Mutating a minibinder against a bacterial DUF1214 protein

The binder covered a patch of β-strands and neighbouring loops on a bacterial DUF1214 domain-containing protein. This surface mixed aromatic and other hydrophobic side chains with several arginines. The binder, 67 residues long, lay against it mainly through its second and third helices. All structures and outcomes here came from computational prediction, and none was tested experimentally.

Target sequence: MTQGRPVGGLRRGPVRAQSARCTTDADGRPLDGAHAYVLHFDAGRTPPVRGFWSLTMMNDRQLFVDNPLDRYAIGDRSGMTTNPDGSLDIHIHIQHDNPGPERENNWLPAPEGSFNVFLRLYWPEQSALTAAWTPPSLLRRDADVS

Starting binder sequence: SPEAQAAIKKVEALLDEAAALSGKDQKRLSKRIIKIIKRAMKMADAKDKQQLLPLFDEANYLKDTAN

In silico complex, binder last:
Amino acid sequence: MTQGRPVGGLRRGPVRAQSARCTTDADGRPLDGAHAYVLHFDAGRTPPVRGFWSLTMMNDRQLFVDNPLDRYAIGDRSGMTTNPDGSLDIHIHIQHDNPGPERENNWLPAPEGSFNVFLRLYWPEQSALTAAWTPPSLLRRDADVS
Amino acid sequence: SPEAQAAIKKVEALLDEAAALSGKDQKRLSKRIIKIIKRAMKMADAKDKQQLLPLFDEANYLKDTAN
């Protein structure tokens, strides 16, 4: 029983939360559902939290957009599969293109048009608070299509 | 907005209720809370959205960890 993280208490006590809003990819281009993206965490470099973390999808009006998975956020509780080397990939692409059962747990559906993602850390460790750890950038996958 | 603030208070009460449940009942109530928050976001100004986002994260956490 190593999971003493609070449940149902996020808003009751002294809540330590850190949020980062992402509107552009690693090359500074606006995030848009016309493209596919990957958020890659090296092994051991997922968001450092005592609680939990989440990556939340919103359109450019900061609204949640319906999708076939009814999935609006993905995080450490989502049953994602790590890569054999221990790294983690979160796939962000259009909600009409289901990647199949092996990647579905790592997929955060994107709406058509501009979108933002919000990374939220609940009870962040000191490394996140001091910026010794910072979130990686979203890498646009279809930028390399010839 | 008054509509979004009313929803926030309702959601806070429902989250307290959901935290005391488990299994399918917890998942079902959490999904209902998510729908309420999604609707409230449409009526929310920036301050309301800042209040709703942690509640949304809590509701999804309960939904994902139920059972």

The strands contributed target residues F52, S54, T56, M58, A73, R120 and Y122. The loops supplied V7, L10 and R11 near the target's N-terminus, along with R61 to F64, D70, Y72 and R77. Each mutant was made from, and compared with, the best design so far, called the template. Mutations always refer to the binder, and target residues are identified as such.

The first mutant was K38I, in helix 2. The lysine lay against target F64 and Y72, hydrogen bonded to that tyrosine and formed a salt bridge with target D66. The mutation was predicted to stabilize the complex greatly. Isoleucine gave up the polar bonds but kept both aromatic neighbours, while binder F56 gained contact with target A73 and binder D64 with target R77. A branched hydrocarbon probably suited these rings better than a flexible, charged chain, and an exposed salt bridge is often worth little. This mutant became the template.

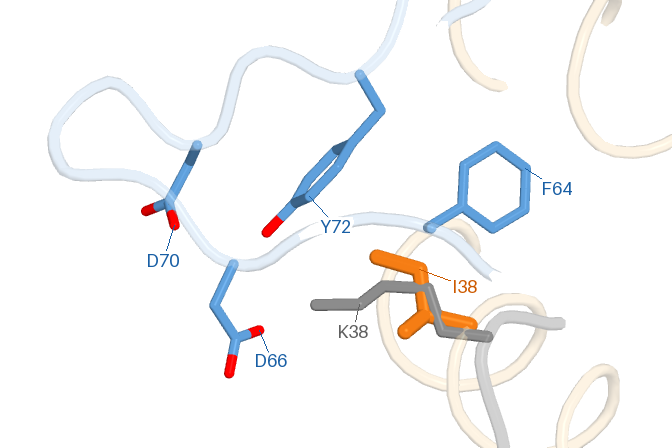
K38I beside target F64, D66, D70 and Y72, with the old side chain in gray, the new one in orange and target residues in blue. In every panel, a dashed line is a polar contact in that particular model; the text counts only contacts that most of the models share.

One turn along helix 2, M41L replaced a methionine that touched target M58 and F64. A large destabilization of the complex was predicted. Leucine still met target F64 but no longer reached M58. The two side chains are similarly hydrophobic, so the longer, unbranched shape of methionine was probably what mattered.

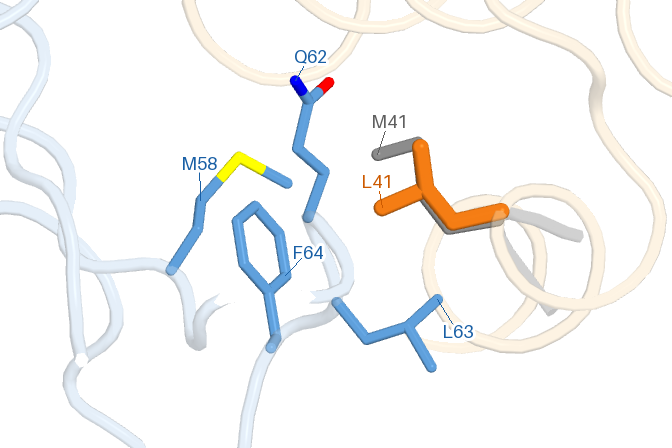
M41L with target M58, Q62, L63 and F64.

The next mutant combined E12K in helix 1 with E58Y in helix 3. E12 had no lasting contact with the target, and E58 only grazed target L10 and R11. Together they were predicted to destabilize the complex. K12 stayed clear of the target, while Y58 lay against target V7. Binder K35 gained bonds to target D70 and Y72, but binder M41 lost target M58. Removing two acids near an arginine-rich loop may have been unfavorable, though the mutations could not be judged separately.

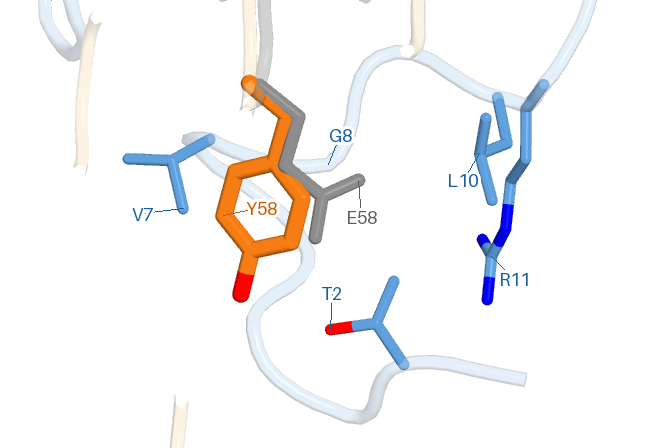
E58Y with target T2, V7, G8, L10 and R11.

L53Y and L62I both lay in helix 3, where L53 rested on target M58 and L62 made no regular contact. The pair was predicted to destabilize the complex severely. Y53 touched target M58 and R120, and I62 remained off the interface. However, binder M41, K49 and F56 lost their packing against target M58, Q62 and A73, respectively. The larger ring may have propped the surfaces apart, or the β-branched isoleucine may have disturbed the helix.

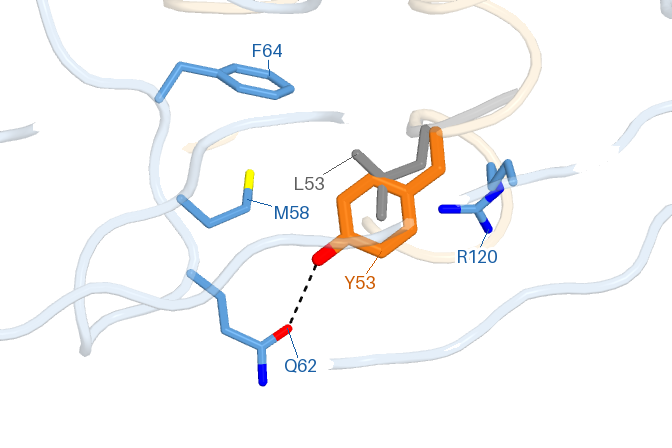
L53Y with target M58, Q62, F64 and R120.

D57L changed a helix 3 aspartate that sat against target F52, R120 and Y122, with a salt bridge to the arginine and a hydrogen bond to the tyrosine. This mutation was predicted to be strongly destabilizing, and the binder could no longer be placed reliably. Leucine is close to aspartate in shape but can form neither bond. It probably left the target's polar groups covered and without a partner.

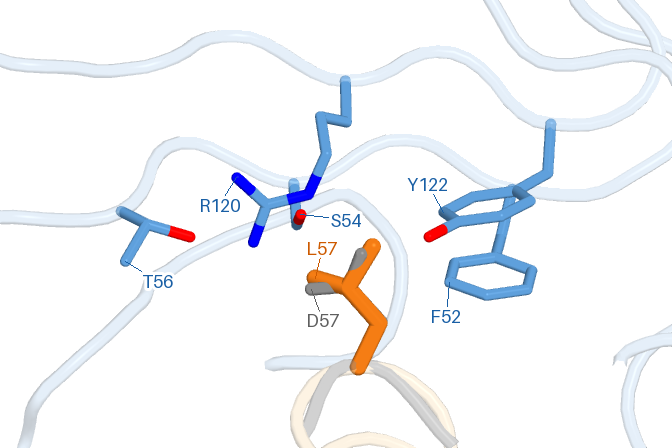
D57L laid onto the template's pose, with target F52, S54, T56, R120 and Y122.

D16E and F56I came next. In helix 1, D16 only brushed target R11, whereas F56 in helix 3 nestled against target F64, Y72 and A73. The complex was predicted to be much less stable. E16 remained a marginal contact, and I56 kept only target F64. The lost contacts suggested that isoleucine was too short to stand in for the ring, although this mutant alone could not establish that.

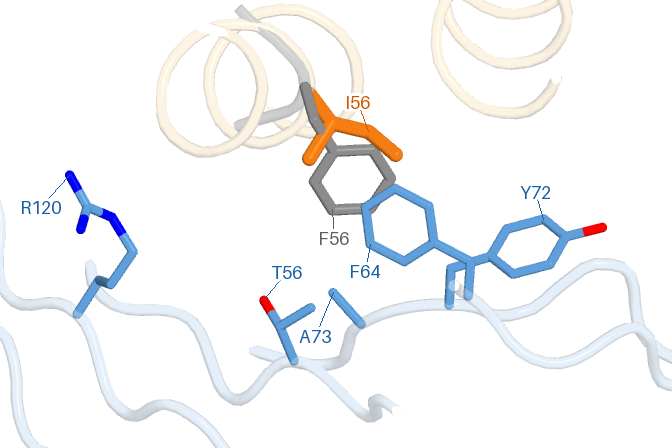
F56I with target T56, F64, Y72, A73 and R120.

L15Y altered a helix 1 leucine that had no consistent target contact in the template. It was predicted to destabilize the complex. The tyrosine found no partner either, but the binder moved on the target and its M41 came away from target M58. The effect was probably indirect, perhaps through the way the binder's helices fitted together.

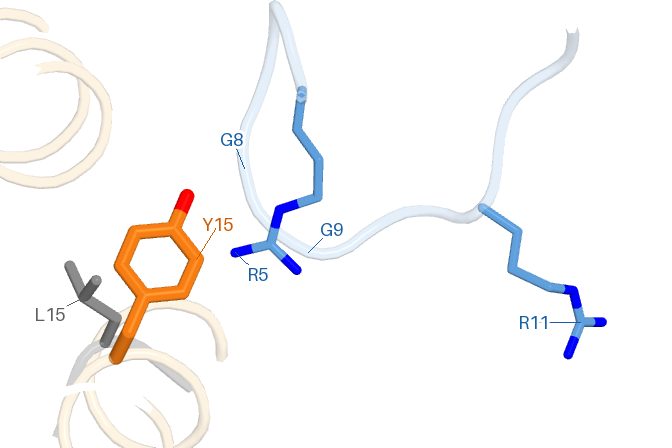
L15Y with target R5, G8, G9 and R11.

In E12P, proline replaced the helix 1 glutamate that stood apart from the target. The prediction was again a less stable complex, even though the backbone at position 12 now hydrogen bonded to target R11. Proline lacks the amide hydrogen needed within a helix, and it also removed a negative charge. Either cost could have outweighed the new bond.

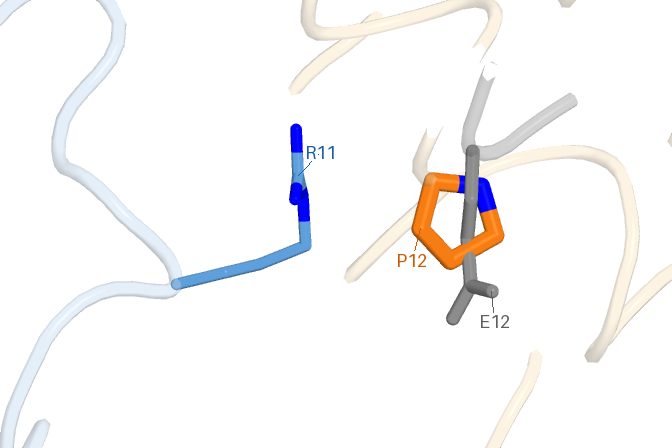
E12P with target R11.

L55F enlarged a helix 3 residue that did not regularly touch the target in the template. This mutation was predicted to destabilize the complex. The new ring leaned on target R11, but the neighbouring binder F56 lost target A73. Extra bulk at the edge may have loosened the fit closer to the centre.

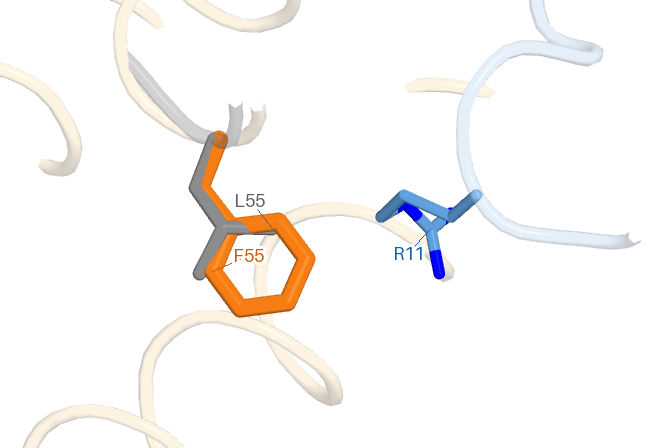
L55F with target R11.

The following mutant paired L15Y with F56L. L15 lay away from the target, and F56 contacted target F64, Y72 and A73. A large loss of stability was predicted, and no dependable binding arrangement emerged. L15Y alone had done less harm, so F56L probably added to the damage. Like isoleucine, leucine lacks the broad, flat face of phenylalanine.

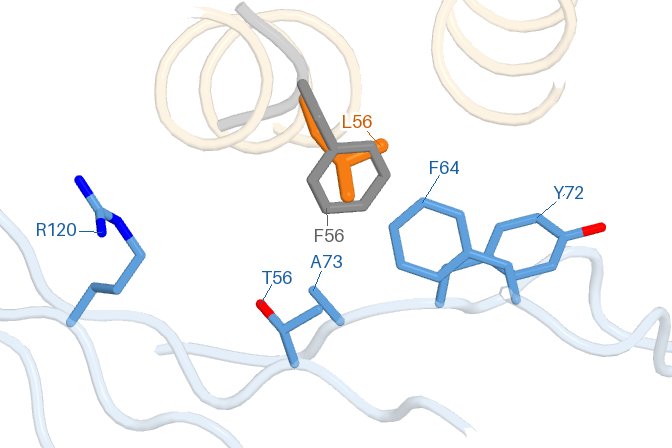
F56L with target T56, F64, Y72, A73 and R120.

D16E was then made alone, lengthening the acid that brushed target R11. It was predicted to leave the stability of the complex essentially unchanged, and it was not kept. The glutamate formed a salt bridge with that arginine, but such a flexible, exposed pair probably offered little. This result also pointed to F56I as the source of the loss in the earlier double mutant.

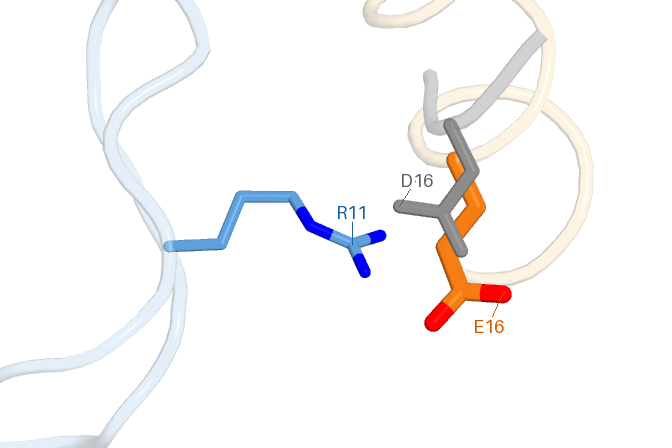
D16E with target R11.

L15I and L53D were tried together, changing the helix 1 leucine outside the interface and the helix 3 leucine on target M58. They were predicted to destabilize the complex greatly. I15 touched nothing consistently, while D53 left target M58 for a salt bridge with target R120. The binder shifted, its M41 lost target M58, and its K49 lost target R61 and Q62. The new charge pair apparently could not replace the hydrophobic contact, although L15I may have contributed.

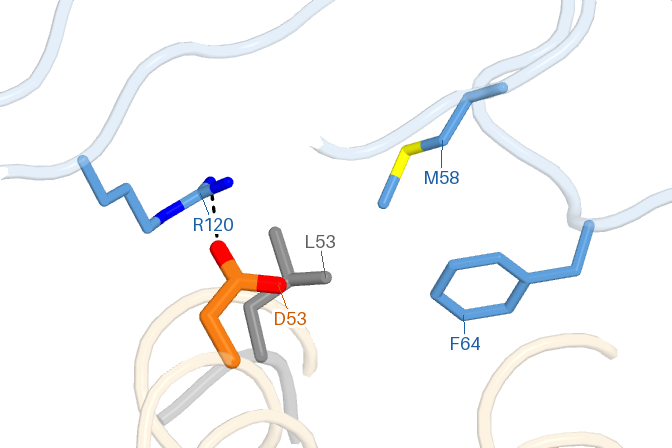
L53D with target M58, F64 and R120.

E12S and D64G shortened two side chains. E12 had no regular target partner, and D64, late in helix 3, lay against target R77. The combination was predicted to destabilize the complex. S12 just grazed target R11, G64 hardly met target R77, and the binder settled differently, separating its M41 from target M58. Glycine offers no side chain and favors helices poorly, but the loss of the glutamate could also have mattered.

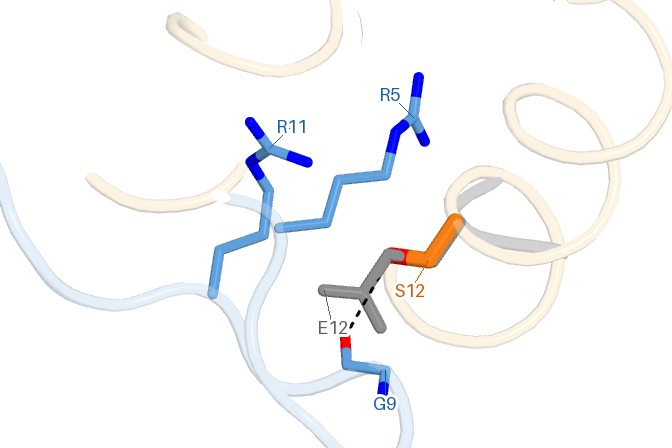
E12S with the old binder laid onto the new pose, beside target R5, G9 and R11.

The next mutant carried I37L and D64L. I37 in helix 2 made only glancing contact with target F64, and D64 rested against target R77. This pair was predicted to stabilize the complex. L37 had no persistent target contact, L64 lay along target R77, and binder K42 gained contact with target L63. Leucine may have suited the hydrocarbon part of the arginine, and it favors a helix more than either residue it replaced. Neither mutation could be credited alone, and both were carried into the new template.

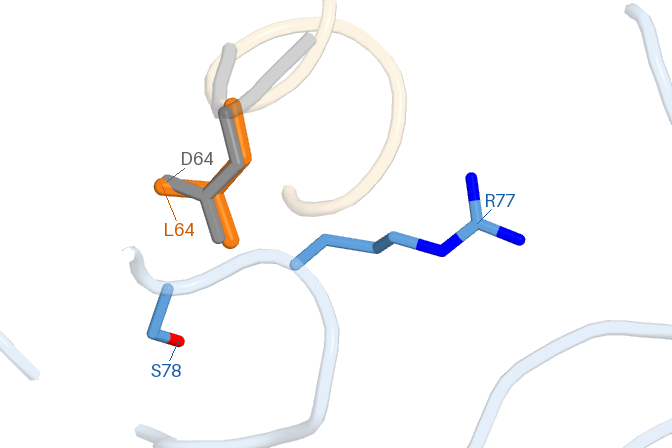
D64L with target R77 and S78.

On that template, K42Y and L53Q changed residues that touched target L63 and M58, respectively. A less stable complex was predicted. Y42 kept target L63, and Q53 kept target M58 while reaching and hydrogen bonding to target R120. Binder K49, however, lost its hydrogen bond to the backbone of target Q62. As in the earlier mutants at position 53, a new contact with the arginine coincided with a poorer fit at this loop, though K42Y could also have been responsible.

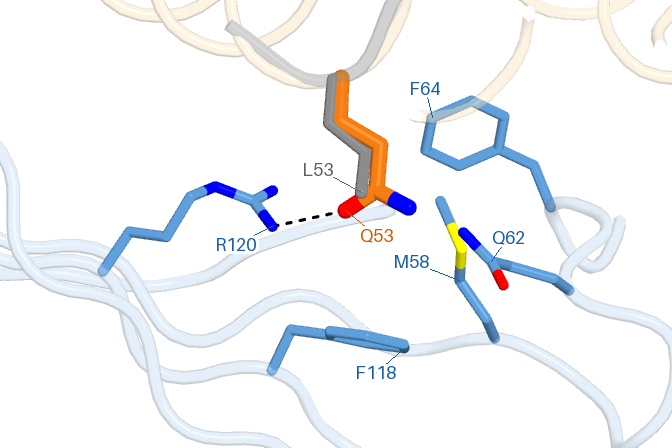
L53Q with target M58, Q62, F64, F118 and R120.

L53Y was next combined with E58S. L53 rested on target M58, and in this template E58 lay against target V7 and R11, forming a salt bridge with the latter. The mutations were predicted to destabilize the complex severely, leaving the binder's position uncertain. Serine could not reproduce the long, charged link to the arginine, and tyrosine may have crowded position 53. Their shares of the loss were unknown.

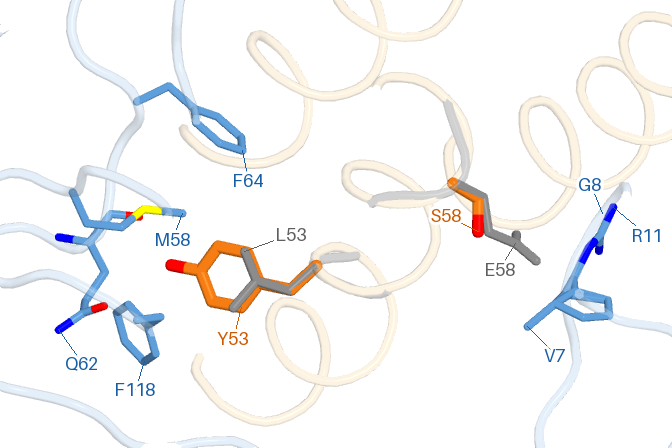
L53Y and E58S laid onto the template's pose, with target V7, G8, R11, M58, Q62, F64 and F118.

Q50E and P54M lay early in helix 3. Q50 had no settled contact, and P54 skimmed target R120 and Y122. Predicted stability stayed about the same, so the template was retained. E50 formed a salt bridge with target R120, M54 reached target L10, and binder M41 gained target L63. The contacts did not explain why these additions brought no benefit.

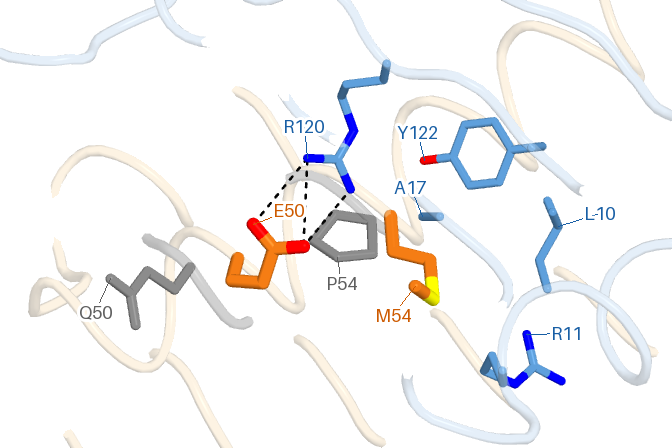
Q50E and P54M with target L10, R11, A17, R120 and Y122.

F56V and E58V replaced the ring against target F64, Y72 and A73 and the acid beside target V7 and R11. The complex was predicted to be far less stable, and the model gave no trustworthy placement for the binder. Valine could supply neither the aromatic surface nor the charge, and two nearby β-branched residues may also have weakened helix 3.

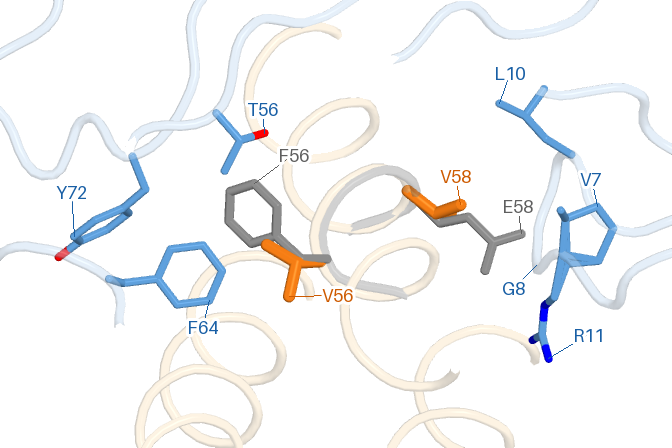
F56V and E58V laid onto the template's pose, with target V7, G8, L10, R11, T56, F64 and Y72.

E58D and T65I changed the glutamate paired with target R11 and a threonine near the end of helix 3 that touched target R77. They were predicted to destabilize the complex greatly, and the mode of binding again became uncertain. Aspartate preserved the charge but shortened its reach, so side chain length may have mattered at position 58. T65I was an equally possible cause.

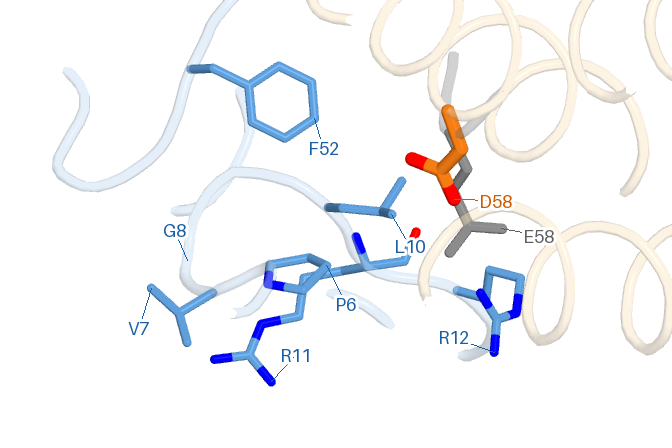
E58D with target P6, V7, G8, L10, R11, R12 and F52.

The best design overall was therefore the template carrying I37L, K38I and D64L. It was predicted to form a much more stable complex than the starting binder, and its interface was modelled with confidence.

Final binder sequence: SPEAQAAIKKVEALLDEAAALSGKDQKRLSKRIIKILIRAMKMADAKDKQQLLPLFDEANYLKLTAN

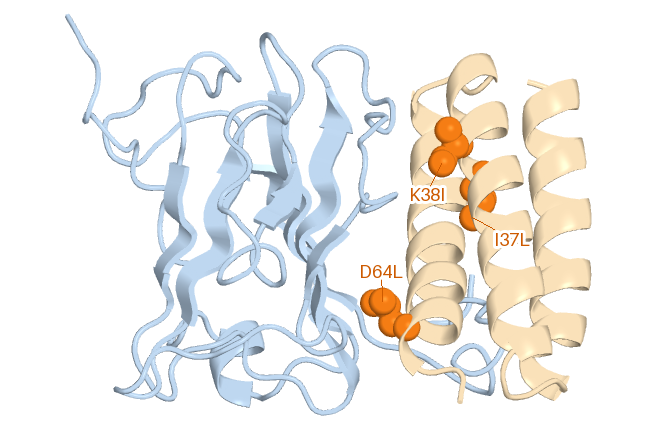
The whole final complex, with the target in pale blue, the binder in pale orange and the side chains that differ from the start as orange spheres.

For this target, the predictions favored a closely fitted hydrophobic cluster over target M58, F64, Y72 and A73. On the binder, that meant isoleucine rather than lysine at 38, the long methionine at 41 and an aromatic ring at 56. Leucine at 53 also appeared to belong, although its replacements were only tested in pairs. Beside the cluster, the predictions favored aspartate at 57, which in the final model bonded to target S54, R120 and Y122.

Around this centre, the favored design used binder K49 to hydrogen bond with the backbone of target R61 and Q62, and binder Y61, L64 and T65 to cover target R77. Glutamate at 58 paired with target R11. Every mutant that replaced it fared worse, though each carried another mutation, and the leucines at 37 and 64 were likewise supported only as a pair.

The predictions argued against smaller aliphatic residues at 56, leucine at 41 or 57, proline at 12 and aromatic bulk at 15 or 55. Extra salt bridges to target R11 or R120 brought no predicted gain. What the predictions favored was preserving the hydrophobic cluster and the polar bonds of binder D57 before adding contacts at the rim.